User: How can a nanobody grip a site where greasy side chains lie among charged ones, spread over helices and a loop? The target is a MazG nucleotide pyrophosphohydrolase domain-containing protein from Actinomycetes.

Target: MSDDLARLVEVMDRLRSPGGCAWDAEQTHETLIKHALEEAYELAEAVETGSREDLREELGDVLLQVVFHARVAQDHAEDPFGIDDIARGVADKARRAPPPRVCRWR

Starting nanobody: QVQLQESGGGLVQAGGSLRLSCAGSGRTSGIFVMAWFRQAPGKEREFVSSIWTTMKMTVYRDSVKGRFTIARDNAANAVYLQMNSLKPEDTAVYYCAALLIDDNVTYWGQGTQVTVSS

Predicted structure:
């Protein structure tokens, strides 16, 4: 994990941790999902009409939403998971996927 | 360092409105989140609302949703809290806070008193 990616995870942990002045402990996946959708639309606009700087910024905003939801998931009482579990799940899925049919034709 | 200065507090009747302001100065680049907290006598400081700098996300304590609105003025490097339909339980010292992405230190203002009479 890059130093800056780790810092985003750490800052999100600080914002949500109850051991201090929790900034957003009342947020849930349901209250956050509207923001994630908004950032996805902003990313689409950056791709269509934005600069490369716009693209980098909007990708960062989407990344931050994923990190936020991952931190919320850690608070689940019975089935907690976090950013590393999410990443591992995607990687494991990719290892099991069959080869694309297009590659077999060419 | 970041310095934060609140203003706009005062005495108001229940049902009234106040607008708090927080002006930031010093090393303000890298502020990730700005927020309002409050502390009533004999109680712990509690979160009220936050606004995020990199995306247009605002967060509210449930008890103030629909009554309070947080907004940022990028040109003035300031954050505002519009407080409507005030109740006596909103009486507290209100603090502005900032979290910088590169620090693990929360920067606090000195606080502004809000008193809501019944």
């Amino acid at each position: 994990m890059s130093d800056d990616l780790a810092r985003l995870v750490e800052v999100m942990d600080r914002l949500r941790s109850p051991g201090g002045c929790a900034w957003d402990a009342e947020q849930t996946h349901e209250t956050l999902i509207k923001h994630a959708l908004e950032e996805a639309y902003e990313l689409a606009e950056a791709v269509e009409t934005g600069s490369r700087e716009d693209l980098r910024e909007e990708l960062g905003d989407v990344l931050l939403q994923v990190v936020f939801h991952a931190r919320v998931a850690q608070d689940h009482a019975e089935d907690p998971f976090g950013i590393d579990d999410i990443a591992r799940g995607v990687a494991d899925k990719a290892r099991r996927a069959p080869p694309p049919r297009v590659c077999r034709w060419r | 360092q970041v310095q934060l200065q609140e203003s706009g507090g005062g005495l108001v009747q229940a049902g009234g409105s106040l607008r708090l302001s927080c002006a930031g100065s010093g090393r303000t680049s890298g502020i990730f989140v700005m927020a309002w907290f409050r502390q009533a006598p004999g109680k712990e400081r509690e979160f009220v609302s936050s606004i995020w700098t990199t995306m247009k996300m605002t967060v509210y304590r449930d008890s103030v949703k629909g009554r309070f609105t947080i907004a940022r003025d990028n040109a003035a490097n300031a954050v505002y809290l519009q407080m409507n339909s005030l109740k006596p339980e909103d009486t507290a010292v209100y603090y502005c806070a900032a979290l910088l992405i590169d620090d693990n230190v929360t920067y606090w203002g000195q606080g502004t008193q809000v008193t809501v009479s019944s």

Model: It has to cover nonpolar surface without leaving buried polar groups unpaired. Every structure and binding effect here is computed from a predicted interface, not measured. Numbering is sequential along each chain, and substitutions are made in the template, the best binder so far.

User: What do p.Phe32Trp and p.Thr106Ser do?

Model: The modelled interaction gets weaker. In the template, CDR1's Phe32 lies against target Leu8, Val11, Leu15 and Leu64, while CDR3's Thr106 grazes target Arg14 and Trp23. Tryptophan may be too bulky, but there is no reliable pose to check.

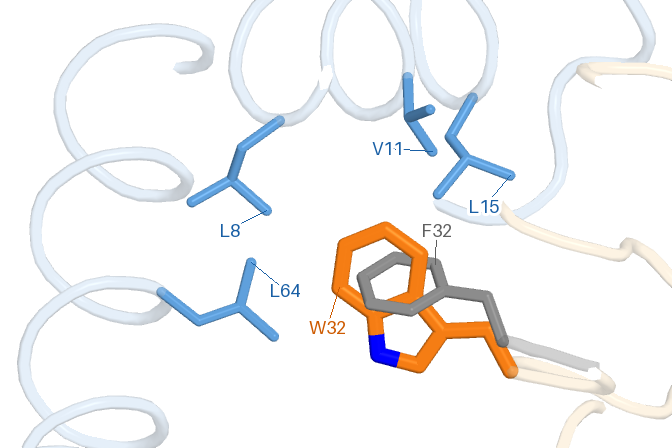
Binder p.Phe32Trp, old side chain gray and new orange, with target Leu8, Val11, Leu15 and Leu64 in blue. Dashes in these pictures mark polar contacts in a single prediction; the text follows the consensus of the predictions, so the two can differ.

User: And p.Ala97Thr with p.Thr106Ile?

Model: Predicted binding becomes much weaker. Ala97 in CDR3 rests against target Trp23. Larger side chains might crowd that ring, though the design cannot be placed with confidence.

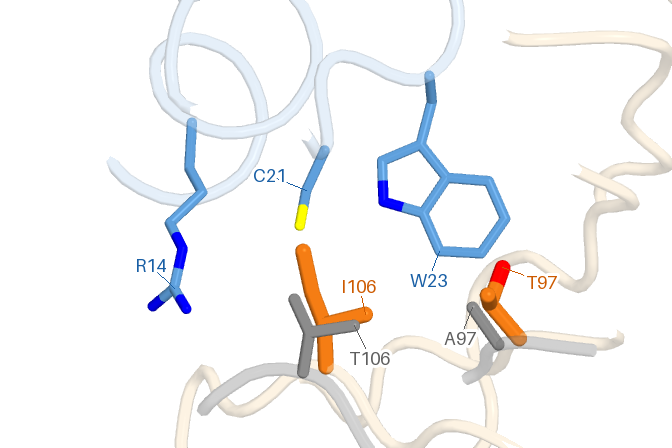
Binder p.Ala97Thr and p.Thr106Ile with target Arg14, Cys21 and Trp23.

User: What about p.Met57His and p.Asp102Gln?

Model: They greatly weaken the modelled interaction. CDR2's Met57 originally meets target His35 and Phe68, and CDR3's Asp102 brushes target Arg7. Flexible methionine may suit those rings better than polar histidine, but the new arrangement is uncertain.

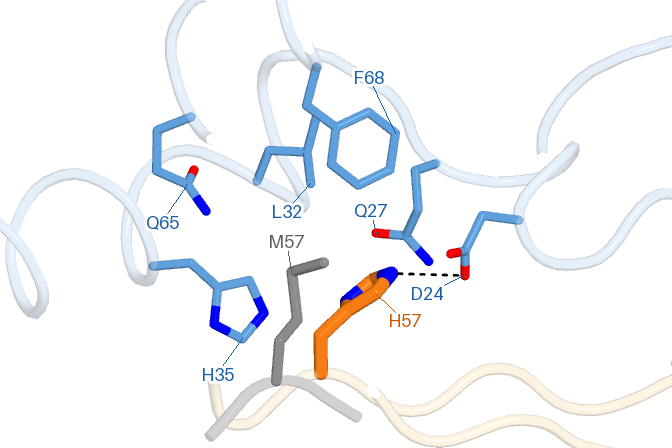
Binder p.Met57His with target Leu32, His35 and Phe68.

User: How do p.Leu99Ala and p.Ile101Thr fare?

Model: The predicted interaction weakens. In the template's CDR3, Leu99 covers target Arg14, Leu15 and Trp23, and Ile101 covers target Arg7 and Val11. No dependable pose emerges, but smaller side chains plausibly bury less nonpolar surface.

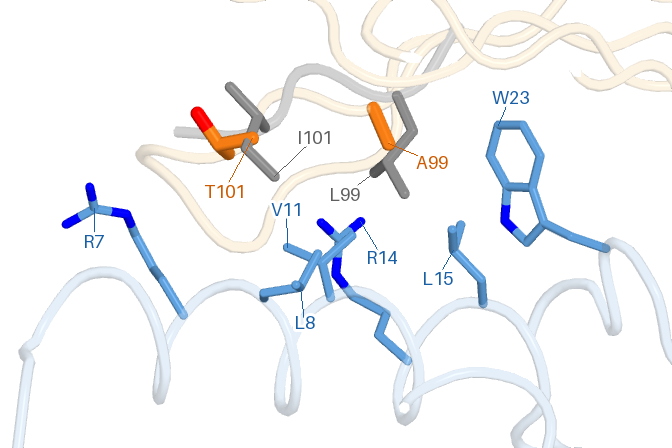
Binder p.Leu99Ala and p.Ile101Thr with target Arg7, Val11, Leu15 and Trp23.

User: What follows from p.Phe32Leu and p.Asn104Leu?

Model: Modelled strength is about unchanged, so the template stays. Leu32 retains only target Val11. In CDR3, Leu104 keeps asparagine's backbone hydrogen bond to target Arg14 and adds packing against Glu10 and Val11. Binder Asp102 gains a backbone hydrogen bond to target Arg7. Gains and losses may cancel.

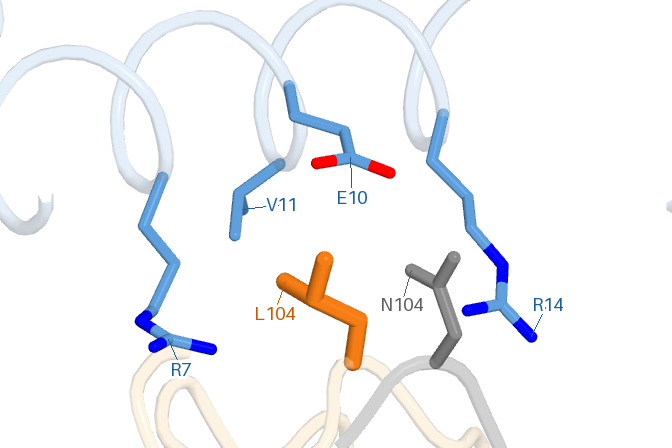
Binder p.Asn104Leu with target Arg7, Glu10, Val11 and Arg14.

User: And p.Val59Phe with p.Asn104Leu?

Model: The modelled interaction gets stronger, and this design becomes the template. In CDR2, Val59 touches target Asp24 and Gln27, whereas Phe59 spans target Gln27, Leu32 and Phe68. Leu104 trades the bond to target Arg14 for packing on Arg7, Glu10 and Val11, and binder Asp102 again bonds to target Arg7. Wider nonpolar coverage probably helps, though neither substitution is tested alone.

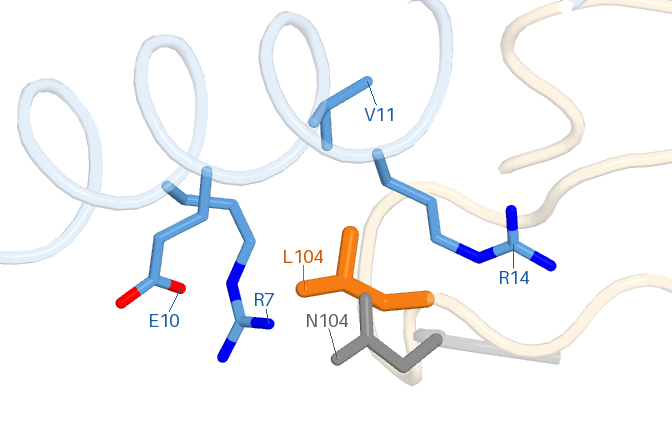
Binder p.Asn104Leu beside target Arg7, Glu10, Val11 and Arg14.

User: What do p.Trp52Leu and p.Asp102Gln do?

Model: Predicted binding holds about level, and neither is kept. CDR2's Trp52 contacts target Met12, Leu15, Leu64 and Phe68; leucine only skims Leu15 and Leu64. Gln102 loses the bond to target Arg7. Perhaps in compensation, binder Ser50 hydrogen-bonds to the target's Trp23 backbone, and binder Asp62 no longer sits near the like-charged target Glu26.

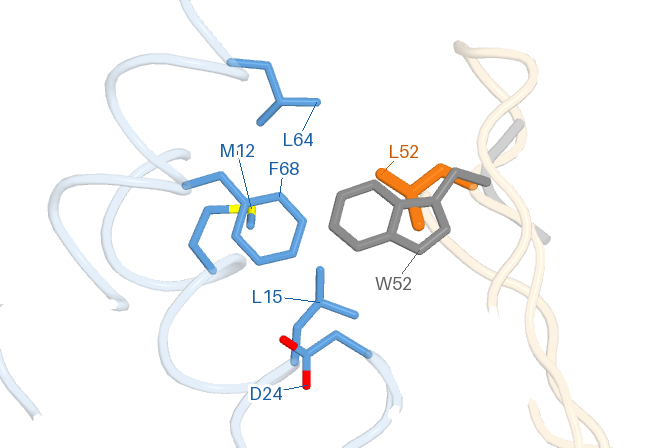
Binder p.Trp52Leu with target Met12, Leu15, Leu64 and Phe68.

User: How about p.Ala97Tyr and p.Thr106Tyr?

Model: A far weaker modelled interaction results, with no trustworthy pose. Both template residues lie against target Trp23, and Thr106 hydrogen-bonds to target Arg14. There is probably too little room for two tyrosines.

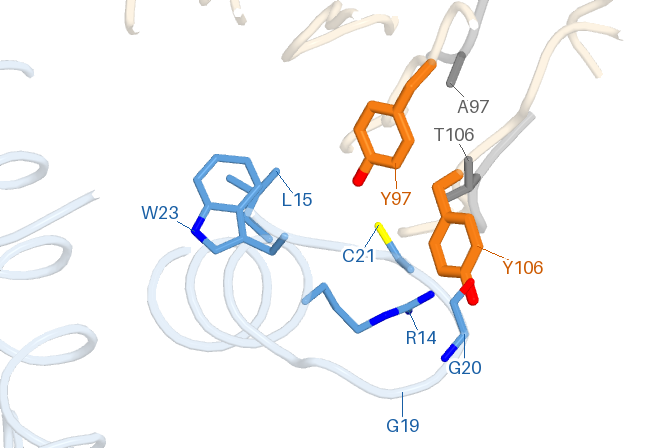
Binder p.Ala97Tyr and p.Thr106Tyr with target Arg14, Cys21 and Trp23.

User: What happens with p.Phe32Thr and p.Thr54Gly?

Model: Computed binding weakens sharply. Phe32 covers target Val11, Leu15 and Leu64, while threonine hardly reaches Val11. In CDR2, Gly54 loses threonine's light touch on target Asp61 and Leu64. Lost packing or a looser loop may outweigh a new salt bridge from binder Arg61 to target Glu26.

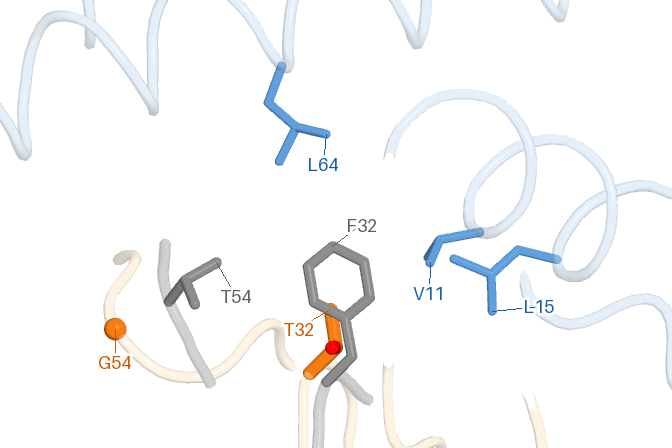
Binder p.Phe32Thr and p.Thr54Gly with target Val11, Leu15 and Leu64.

User: And p.Met34Val with p.Ile101Phe?

Model: The modelled interaction is much the same, so the template stands. Either residue at CDR1 position 34 only grazes target Trp23. Phe101 keeps isoleucine's contacts with target Arg7 and Val11 and adds Leu8, without evident benefit.

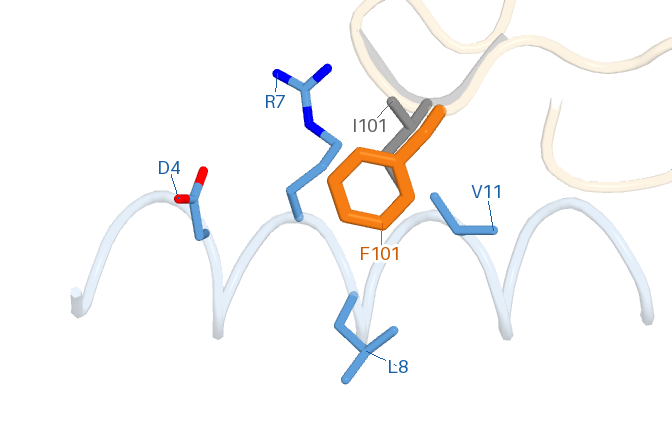
Binder p.Ile101Phe with target Asp4, Arg7, Leu8 and Val11.

User: What about p.Val33Arg and p.Leu104Gly?

Model: They leave the predicted interaction much weaker and the pose unresolved. CDR1's Val33 sits against target Leu15 and Trp23, where arginine might bury a charge. Glycine lacks the side chain that Leu104 lays across target Arg7, Glu10 and Val11.

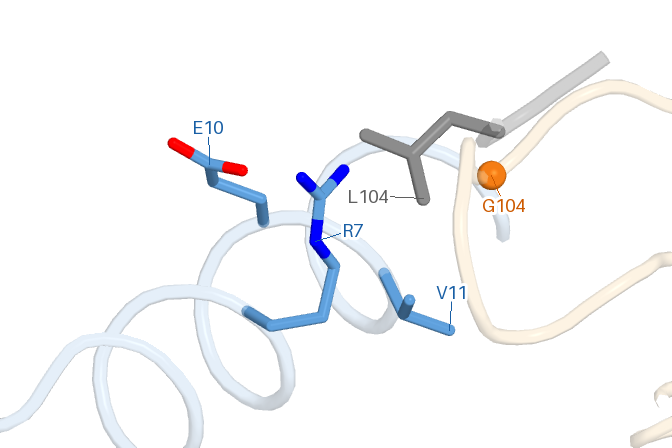
Binder p.Leu104Gly, laid onto the template's pose, with target Arg7, Glu10 and Val11.

User: How do p.Trp52Phe and p.Val105Thr fare?

Model: The modelled interaction strengthens, and both enter the template. Phe52 keeps target Leu15 and Leu64 but releases Met12 and Phe68. Binder Phe47, Ser50 and Phe59 gain contacts with target Ala25, the Trp23 backbone and Asp24, respectively, while binder Asp62 leaves target Glu26. The Leu52 design shows these shifts too, so phenylalanine may allow them while preserving more packing. CDR3 position 105 makes no lasting contact either way, but could contribute indirectly.

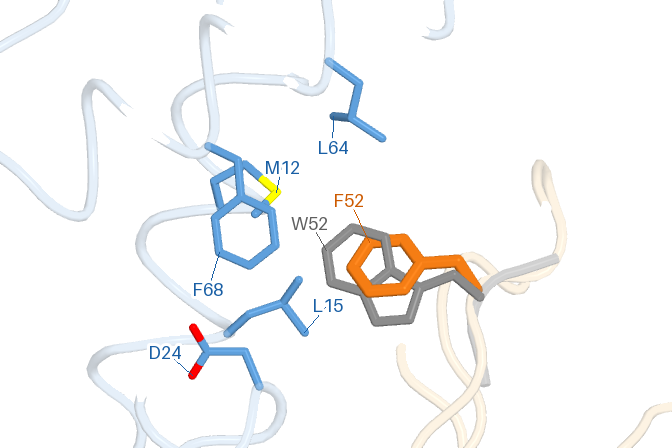
Binder p.Trp52Phe with target Met12, Leu15, Leu64 and Phe68.

User: What do p.Ala35Tyr and p.Leu104Ile do?

Model: Predicted binding is far weaker. CDR1's Ala35 touches target Trp23, but tyrosine meets Cys21 instead, and binder Val33 and Ser50 also lose target Trp23, suggesting crowding. Position 104 shifts from target Glu10 and Val11 to Arg7, Glu10 and Arg14, which may also matter.

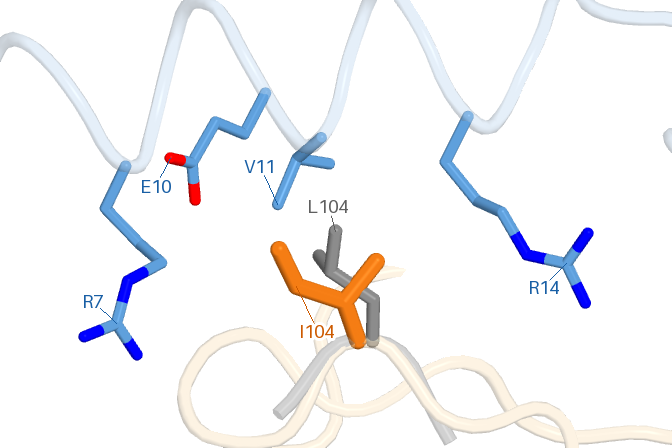
Binder p.Leu104Ile with target Arg7, Glu10, Val11 and Arg14.

User: And p.Ile101Val with p.Leu104Asn?

Model: This pair greatly weakens the modelled interaction. Val101 keeps target Val11 but loses Arg7, and Asn104 exchanges target Glu10 and Val11 for Arg14. Binder Ser50 also loses its hydrogen bond. Thinner nonpolar cover over this helix is a likely cause.

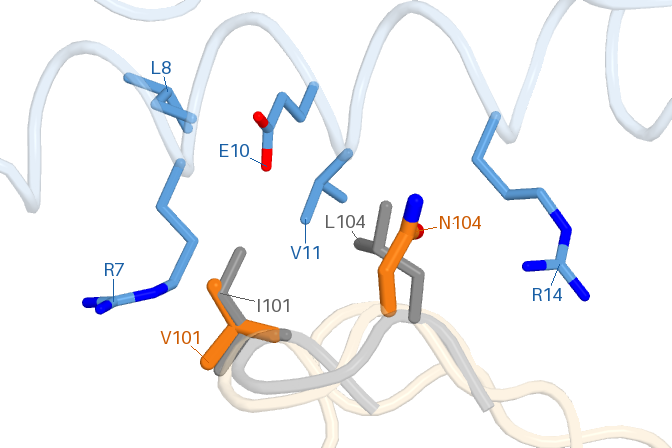
Binder p.Ile101Val and p.Leu104Asn with target Arg7, Glu10, Val11 and Arg14.

User: What comes of p.Phe59Val and p.Thr106Asp?

Model: The computed interaction gets weaker. Val59 keeps target Gln27 but loses Asp24, Leu32 and Phe68. Asp106 forms a salt bridge with target Arg14, replacing threonine's hydrogen bond and its packing on target Trp23. The charge pair apparently cannot repay the lost packing.

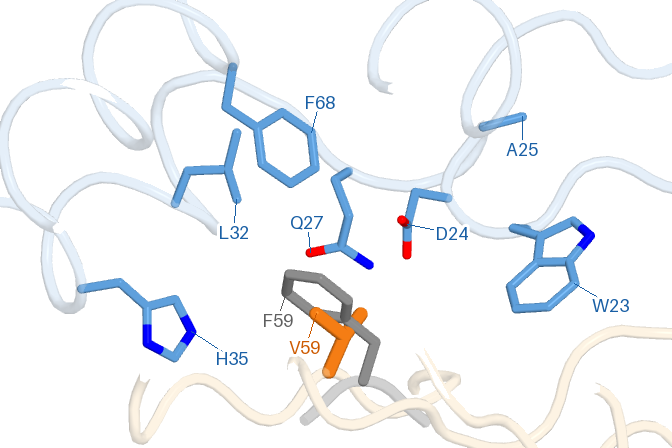
Binder p.Phe59Val with target Asp24, Gln27, Leu32 and Phe68.

User: How about p.Phe52Tyr and p.Phe59Tyr?

Model: The modelled interaction becomes much weaker. The template's Phe52 faces target Leu15 and Leu64, and its Phe59 reaches target Leu32 and Phe68. Added hydroxyls might be buried there without partners, though no reliable pose shows this.

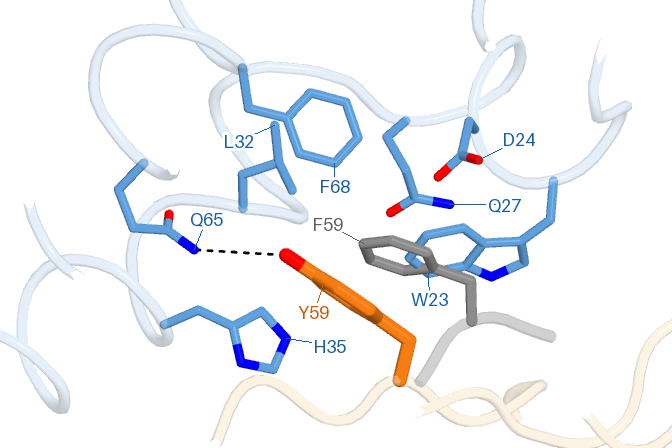
Binder p.Phe59Tyr with target Asp24, Gln27, Leu32 and Phe68.

User: Which design is best overall?

Model: The one carrying p.Trp52Phe, p.Val59Phe, p.Asn104Leu and p.Val105Thr. Its modelled interaction is far stronger than the starting nanobody's, with moderate confidence in the interface.

Sequence: QVQLQESGGGLVQAGGSLRLSCAGSGRTSGIFVMAWFRQAPGKEREFVSSIFTTMKMTFYRDSVKGRFTIARDNAANAVYLQMNSLKPEDTAVYYCAALLIDDLTTYWGQGTQVTVSS

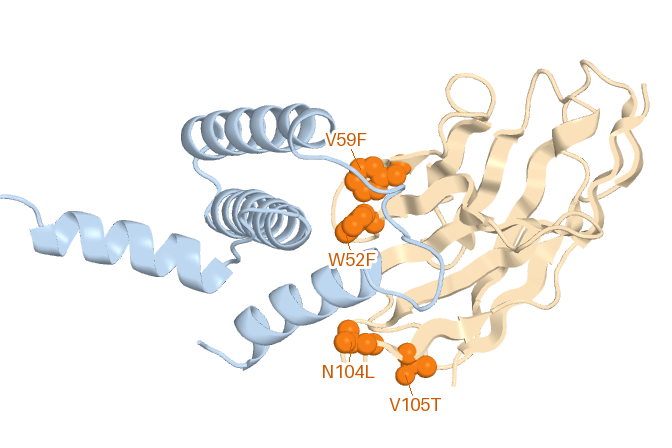
The whole complex, target pale blue and binder pale orange, with substituted side chains as orange spheres.

User: What does this target want from a binder?

Model: The predictions favor a closely fitted, largely nonpolar surface, although paired substitutions make individual preferences tentative. Around target Trp23, they favor small binder residues at 35 and 97, alongside hydrophobic Val33, Phe37, Phe47 and Leu99. On the helices, they favor binder Phe52 and Phe59, flexible Met57, Leu104, and sizeable hydrophobic residues at 32 and 101. Binder Ser50, Asp102 and Thr106 supply hydrogen bonds.

They disfavor bulk or charge beside target Trp23, tyrosines together at binder positions 52 and 59, and small or polar replacements for the binder residues covering target Val11.